Engineer: A phenylalanine on a target helix marks this site, which extends onto a neighbouring sheet. The target is a ubiquitin-like domain-containing protein from Pentapetalae: MAKLKVAGAWVGVLEVELDNWTVPMLRAEVARRSNLGTESINLISAGKVLRDDDGSQKLSQLGLKNNSKVLSSRVAVDEGKSLKAKFLAEEERIARLARLNGLGAEAASLPSSQQGVLGD

The starting design is a 77-residue helical minibinder: SEEEDLSEEERRFFRILRGFIRYAARRGLLSPEVTRDLQRFSRSAANPYNLFYVMRDMLGLESEDEFFRLLRIFLRQ

The predicted pose of the binder on its target:
């Protein structure tokens, strides 16, 4: 038995058999604990998404070890479409406020290298 | 993150999110271990929306709006 430290959509420690468990098994356990569908979960370890959807490799073959960290996240069903709209709306809001205030937009200032939501 | 066809708004959003990781680490909102994992993932994420949702969940936030509020605070720096 090894311990995986999970963070993100579910926070906790899982006891797993690294040489017997596969990514689909790990995903199913995280999904069960977070009360999410398995298709709604991404798992990330060492900066890489764990993809082996067919379960052809064991967790040990993917480099997971005792006390390895795994990030979990809920996958956006709409591929982030609503978030993109919110981001663009925020950029428009910032630009509109700057036009109305002229000089009064200093509280929202942003270095030019981080141009985006705050624009000017 | 290796995709060469990211839109201009996607590139801006990536820059904002990566800057926020450093900011959140300085403010103690992320542990050092989580910070390293997020920084590593930020280089491999396919688009900024995937990164955003991972970050939201790592921060323990319920909603997009809660995280977006934190982003607005960061951007006022």
């Amino acid at each position: 038995m090894a311990k995986l430290k999970v963070a993100g959509a579910w926070v906790g420690v899982l006891e797993v058999e690294l040489d017997n468990w596969t990514v689909p098994m790990l995903r199913a356990e995280v999904a069960r604990r977070s009360n999410l569908g398995t298709e709604s979960i991404n798992l990330i370890s060492a900066g890489k998404v764990l993809r082996d959807d067919d379960g052809s490799q064991k967790l040990s073959q993917l480099g997971l070890k005792n006390n390895s960290k795994v990030l979990s996240s809920r996958v956006a069903v709409d591929e982030g479409k609503s978030l993109k709209a919110k981001f663009l709306a925020e950029e428009e809001r910032i630009a509109r406020l700057a036009r109305l205030n002229g000089l009064g937009a200093e509280a929202a200032s942003l270095p030019s290298s981080q141009q985006g939501v705050l624009g000017d | 993150s290796e995709e060469e066809d990211l839109s201009e708004e996607e590139r801006r959003f990536f820059r904002i999110l990566r800057g926020f990781i450093r900011y959140a680490a300085r403010r103690g909102l992320l542990s050092p271990e989580v910070t390293r994992d997020l920084q590593r993932f930020s280089r491999s994420a396919a688009n900024p929306y995937n990164l955003f949702y991972v970050m939201r969940d790592m921060l323990g936030l319920e909603s997009e709006d809660e995280f977006f509020r934190l982003l607005r605070i960061f951007l006022r720096q």

Analyst: Every structure and binding outcome here is computed, not measured.

Engineer: Binder R56, in helix 3, only grazes target R74. Does R56F favour or disfavour binding?

Analyst: It is predicted to disfavour binding. The ring lies against R74, and binder L75 reaches target I94, so the contacts don't explain the setback.

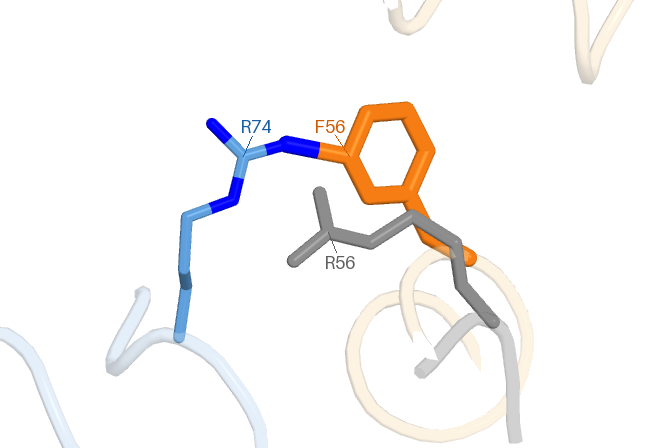
R56F beside target R74, with the old side chain gray, the new one orange and target residues blue. Only one of the repeated predictions is pictured each time, with dashes for its possible hydrogen bonds; some don't hold up in repeat predictions, and the text doesn't count them.

Engineer: Binder E64, in helix 4, hydrogen-bonds to target S82 and forms a salt bridge with K86. Does E64N raise, lower or preserve binding?

Analyst: It lowers predicted binding, and the variant has no reliable placement. Asparagine is shorter and neutral, so losing the charge pair is a plausible cause.

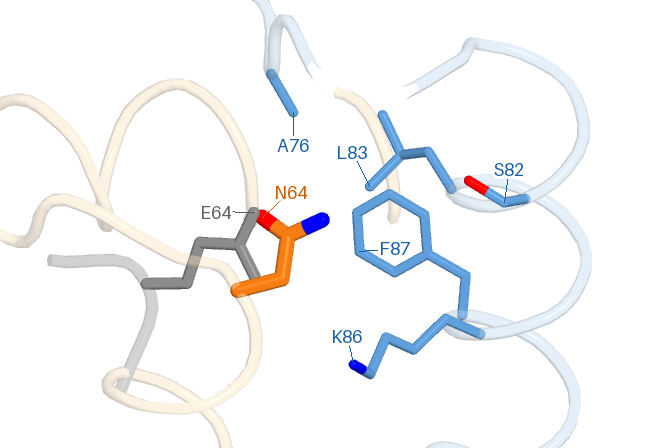
E64N with target S82, L83 and K86.

Engineer: Binder R12, in helix 1, rests against target E91 in a salt bridge. Would R12N bind any differently?

Analyst: Yes, more weakly by prediction. Its docking is uncertain, but asparagine probably lacks the reach and charge to hold E91.

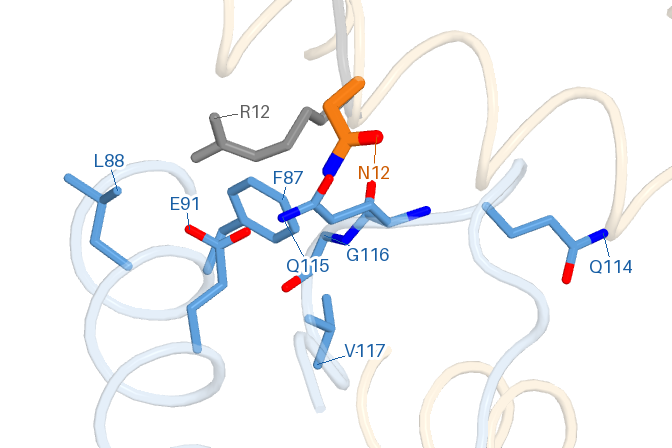
R12N, laid onto the earlier design's pose, near target F87, L88 and E91.

Engineer: Back at binder E64, the partner of target S82 and K86, is the E64F variant a better binder than the running best?

Analyst: No, it is predicted to be poorer, again without a dependable pose. Neither an amide nor a ring replaces glutamate, suggesting that the acid matters.

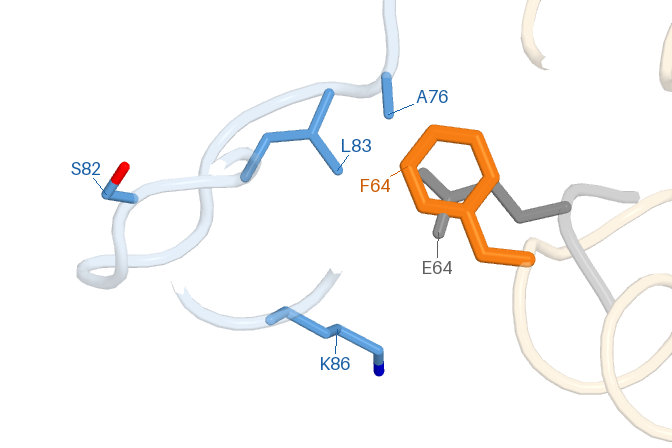
E64F with target S82, L83 and K86.

Engineer: Binder Y53, in helix 3, sits against target A76 and L83. Is Y53F better, worse or equivalent?

Analyst: Worse, as modelled, with no trustworthy pose. Only the hydroxyl goes, and the original contacts don't show why it should matter.

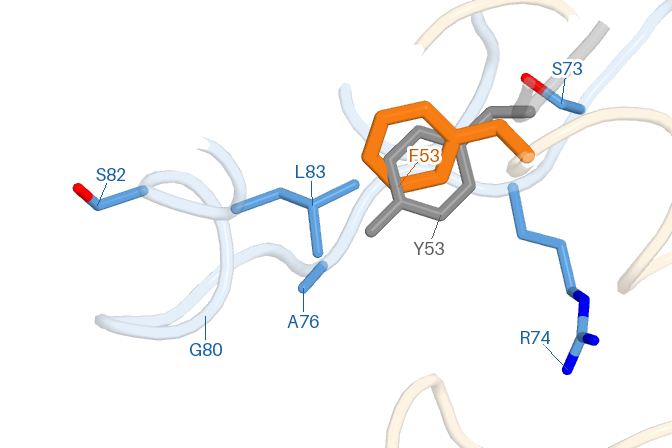
Y53F among target R74, A76, G80 and L83.

Engineer: What does R56K do to affinity, given binder R56's glancing contact with target R74?

Analyst: Predicted affinity decreases, and the binding geometry is unresolved. Lysine keeps the charge, so positive charge alone seems insufficient.

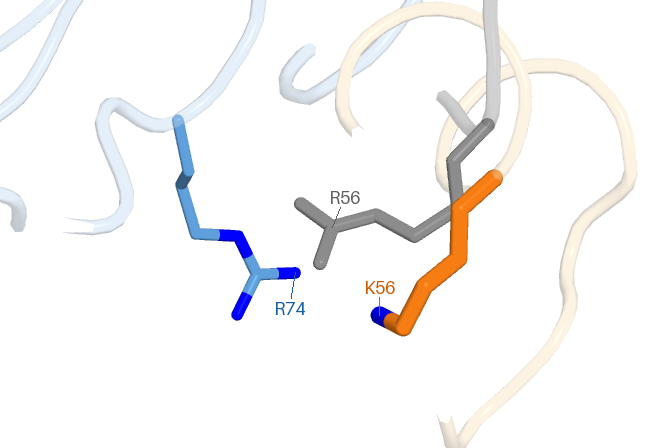
R56K beside target R74.

Engineer: Binder E9, in helix 1, forms a salt bridge with target K84 and touches L88. Does E9Y favour binding?

Analyst: It is predicted neither to help nor to hurt. Tyrosine lies against target K84, F87 and L88, perhaps trading the charge pair for packing. Binder E62 adds a backbone hydrogen bond to target R74, and binder L75 meets target I94. The starting design remains the running best.

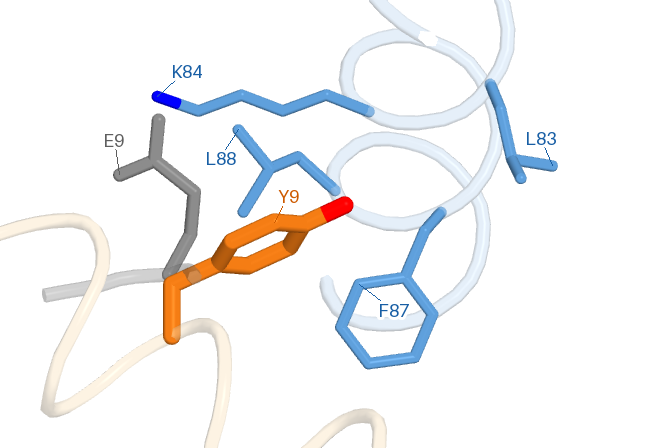
E9Y with target K84, F87 and L88.

Engineer: Binder M58, in helix 3, nestles against target A7, G8 and L71. Does M58V raise, lower or preserve binding?

Analyst: It raises predicted binding and becomes the running best. Valine only brushes target G8 and L71, but the binder shifts: its F41 gains target V49, while its E9 loses the salt bridge to target K84. The smaller side chain may let it settle better on the sheet.

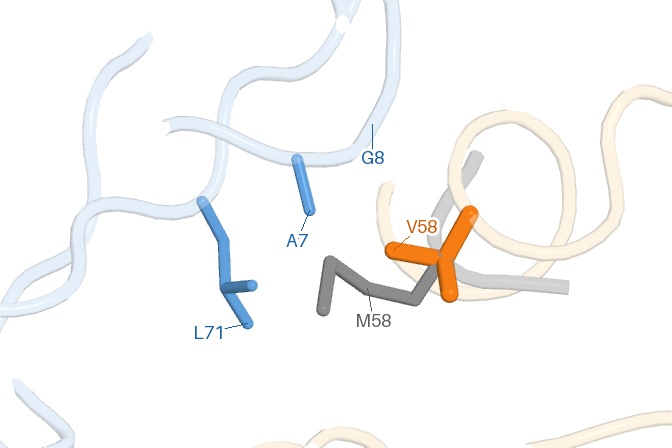
M58V with target A7, G8 and L71.

Engineer: Binder R56 now hydrogen-bonds to the backbone of target R74, despite their like charges. Would R56Q change binding?

Analyst: Yes, it is expected to bind much more weakly. Glutamine keeps no stable target contact. With phenylalanine and lysine also falling short, arginine's long, hydrogen-bonding side chain may be worth the repulsion.

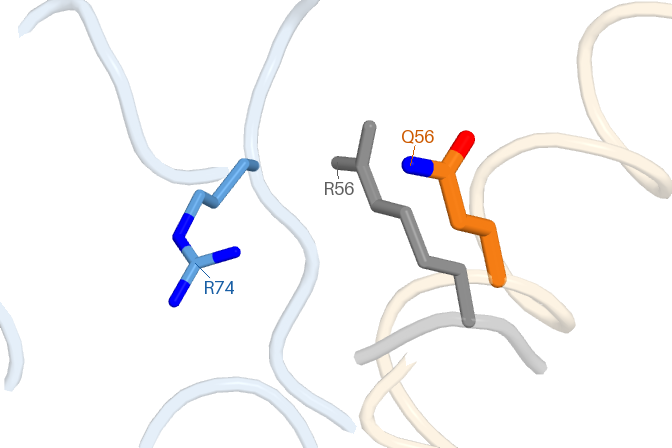
R56Q beside target R74.

Engineer: Binder Y53 now contacts target A76, G80 and L83. Is Y53S better than the running best?

Analyst: No, it is a poorer binder by prediction. Serine merely skims target S73, R74, E79 and L83. The pose moves, pairing binder R56 with target E79, but also bringing binder E64 near that acid and taking binder F13 off target L83. Neither ring nor hydroxyl alone appears to replace tyrosine.

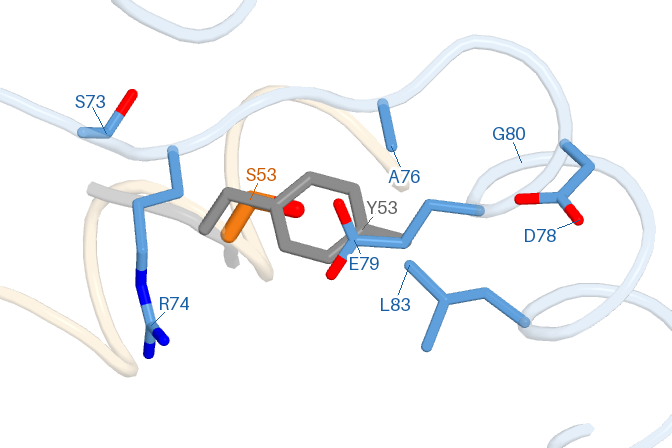
Y53S with target S73, R74, E79 and L83.

Engineer: Binder R40, in helix 2, lies along the target loop at A46 and G47. How does R40W compare?

Analyst: It is modelled as a far worse binder. Tryptophan retains only A46, and binder F41 loses target V49, though binder E64 gains target L83. A bulky, rigid ring may fit this loop less well than a flexible chain.

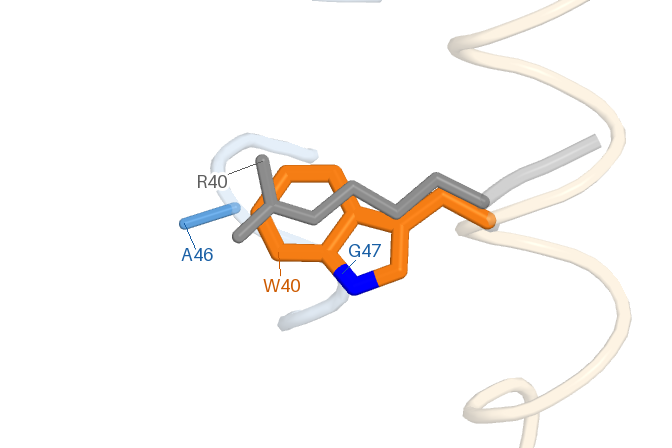
R40W with target A46 and G47.

Engineer: Binder E9 now rests on target K84, F87 and L88. How does E9P affect affinity?

Analyst: Computed affinity decreases. Proline touches target F87 and E91 in a shifted pose. Despite new contacts elsewhere, binder I16 and F68 leave target F87, and binder F13 leaves target L83. Proline lacks the backbone hydrogen donor a helix uses and may disturb helix 1.

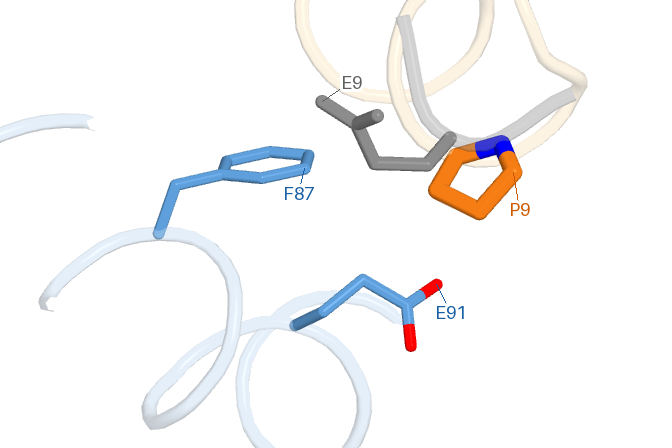
E9P with target F87 and E91, the old binder laid onto the new pose.

Engineer: Binder S44, in helix 2, hydrogen-bonds to the backbone of target G47. Does S44D favour or disfavour binding?

Analyst: It strongly disfavours binding in the prediction. Aspartate hardly reaches G47, and binder F13 and F41 lose target L83 and V49, respectively. Serine's hydroxyl can donate a hydrogen bond, which a charged aspartate cannot, and that may be the difference.

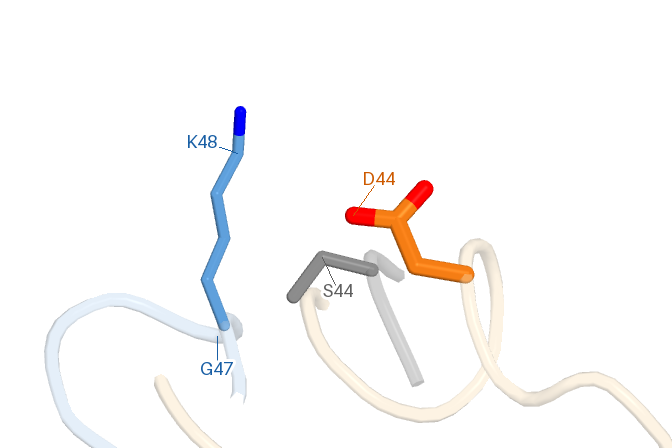
S44D with target G47 and K48.

Engineer: Binder F52, in helix 3, leans on target L83. Does F52L raise, lower or preserve binding?

Analyst: It lowers predicted binding sharply. Leucine still touches L83, but the binder repositions. Although it makes other contacts, its F13 and Y49 lose target L83, and its E9 loses target L88. The larger ring probably supports the whole aromatic cluster.

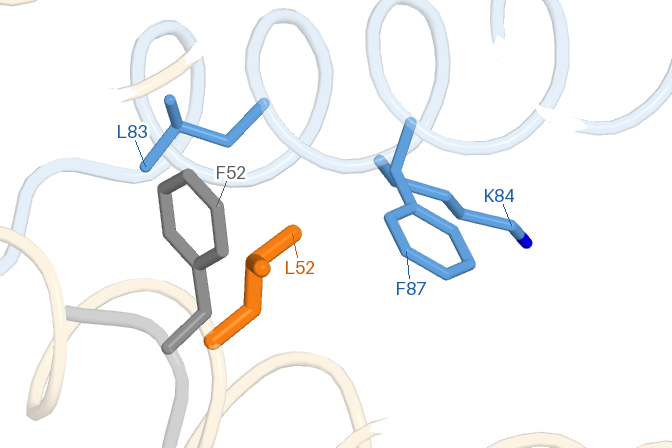
F52L with target L83, K84 and F87.

Engineer: Binder D37, in helix 2, touches target L71. Would D37E bind differently from the running best?

Analyst: Yes, it is predicted to bind much more strongly, and it joins M58V in the running best. Glutamate lies against target K69 and L71 and hydrogen-bonds to the A46 backbone, while binder E33 switches its salt bridge from target K69 to K5. The charge is unchanged, so the extra methylene likely supplies useful reach.

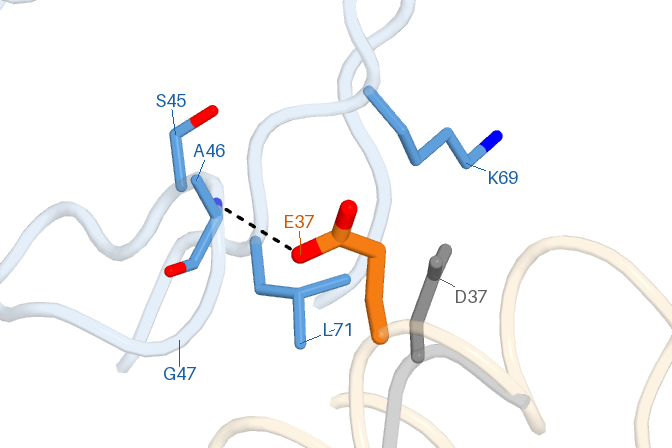
D37E with target A46, K69 and L71.

Engineer: In that design, binder E9 touches only target L88. Is the E9V variant a better binder?

Analyst: No, they are predicted to be on par, so E9V is not kept. Valine contacts target F87 and L88, and binder Y53 gains a backbone hydrogen bond with target S73. As with tyrosine, the acid appears dispensable.

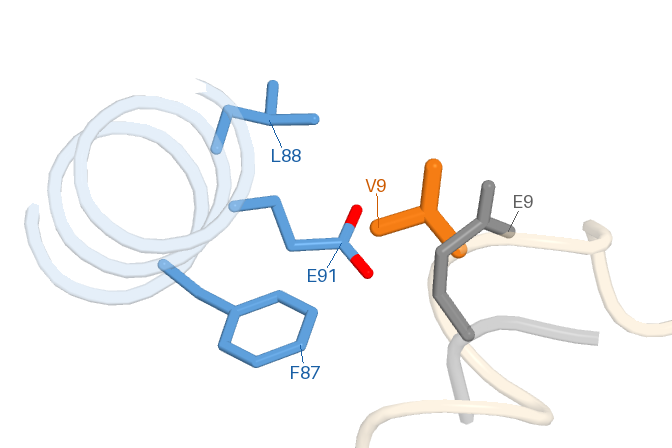
E9V with target F87, L88 and E91.

Engineer: Which design is best overall?

Analyst: M58V+D37E, with a confidently modelled interface and far better predicted binding than the start: SEEEDLSEEERRFFRILRGFIRYAARRGLLSPEVTRELQRFSRSAANPYNLFYVMRDVLGLESEDEFFRLLRIFLRQ

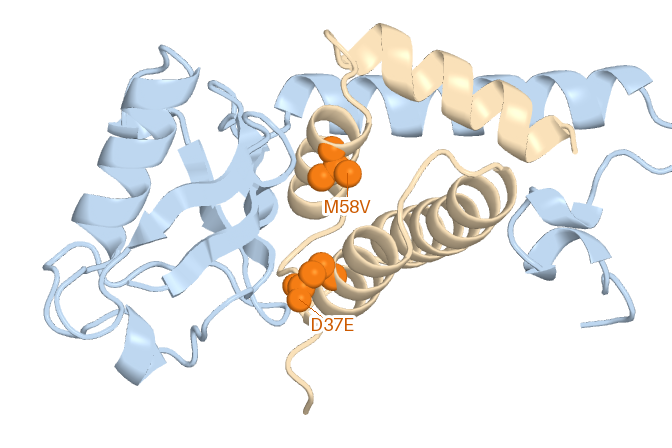
The final complex, with the target pale blue, the binder pale orange and the changed side chains as orange spheres.

Engineer: What does this target want from a binder?

Analyst: On the target's helix, the predictions favour a hydrophobic cluster around L83 and F87, supplied by binder F13, I16, Y49, F52, Y53 and F68. Complementary charges border it: binder R12 meets target E91, and binder E64 meets target K86. Binder D65 and R72 also form salt bridges, though neither is varied here.

On the target's sheet and loops, they favour a long acid at binder position 37, a flexible arginine at 40, a small hydroxyl at 44 and a compact valine at 58, with binder F41 covering target I44 and V49. Near target R74, where binder D57 forms a salt bridge, arginine remains the preferred residue at binder position 56.

Binder position 9 tolerates tyrosine or valine. The predictions argue against proline there, trimming binder F52 or Y53, neutralising binder R12 or E64, and placing tryptophan at 40 or aspartate at 44 against the target's A46–G47 loop.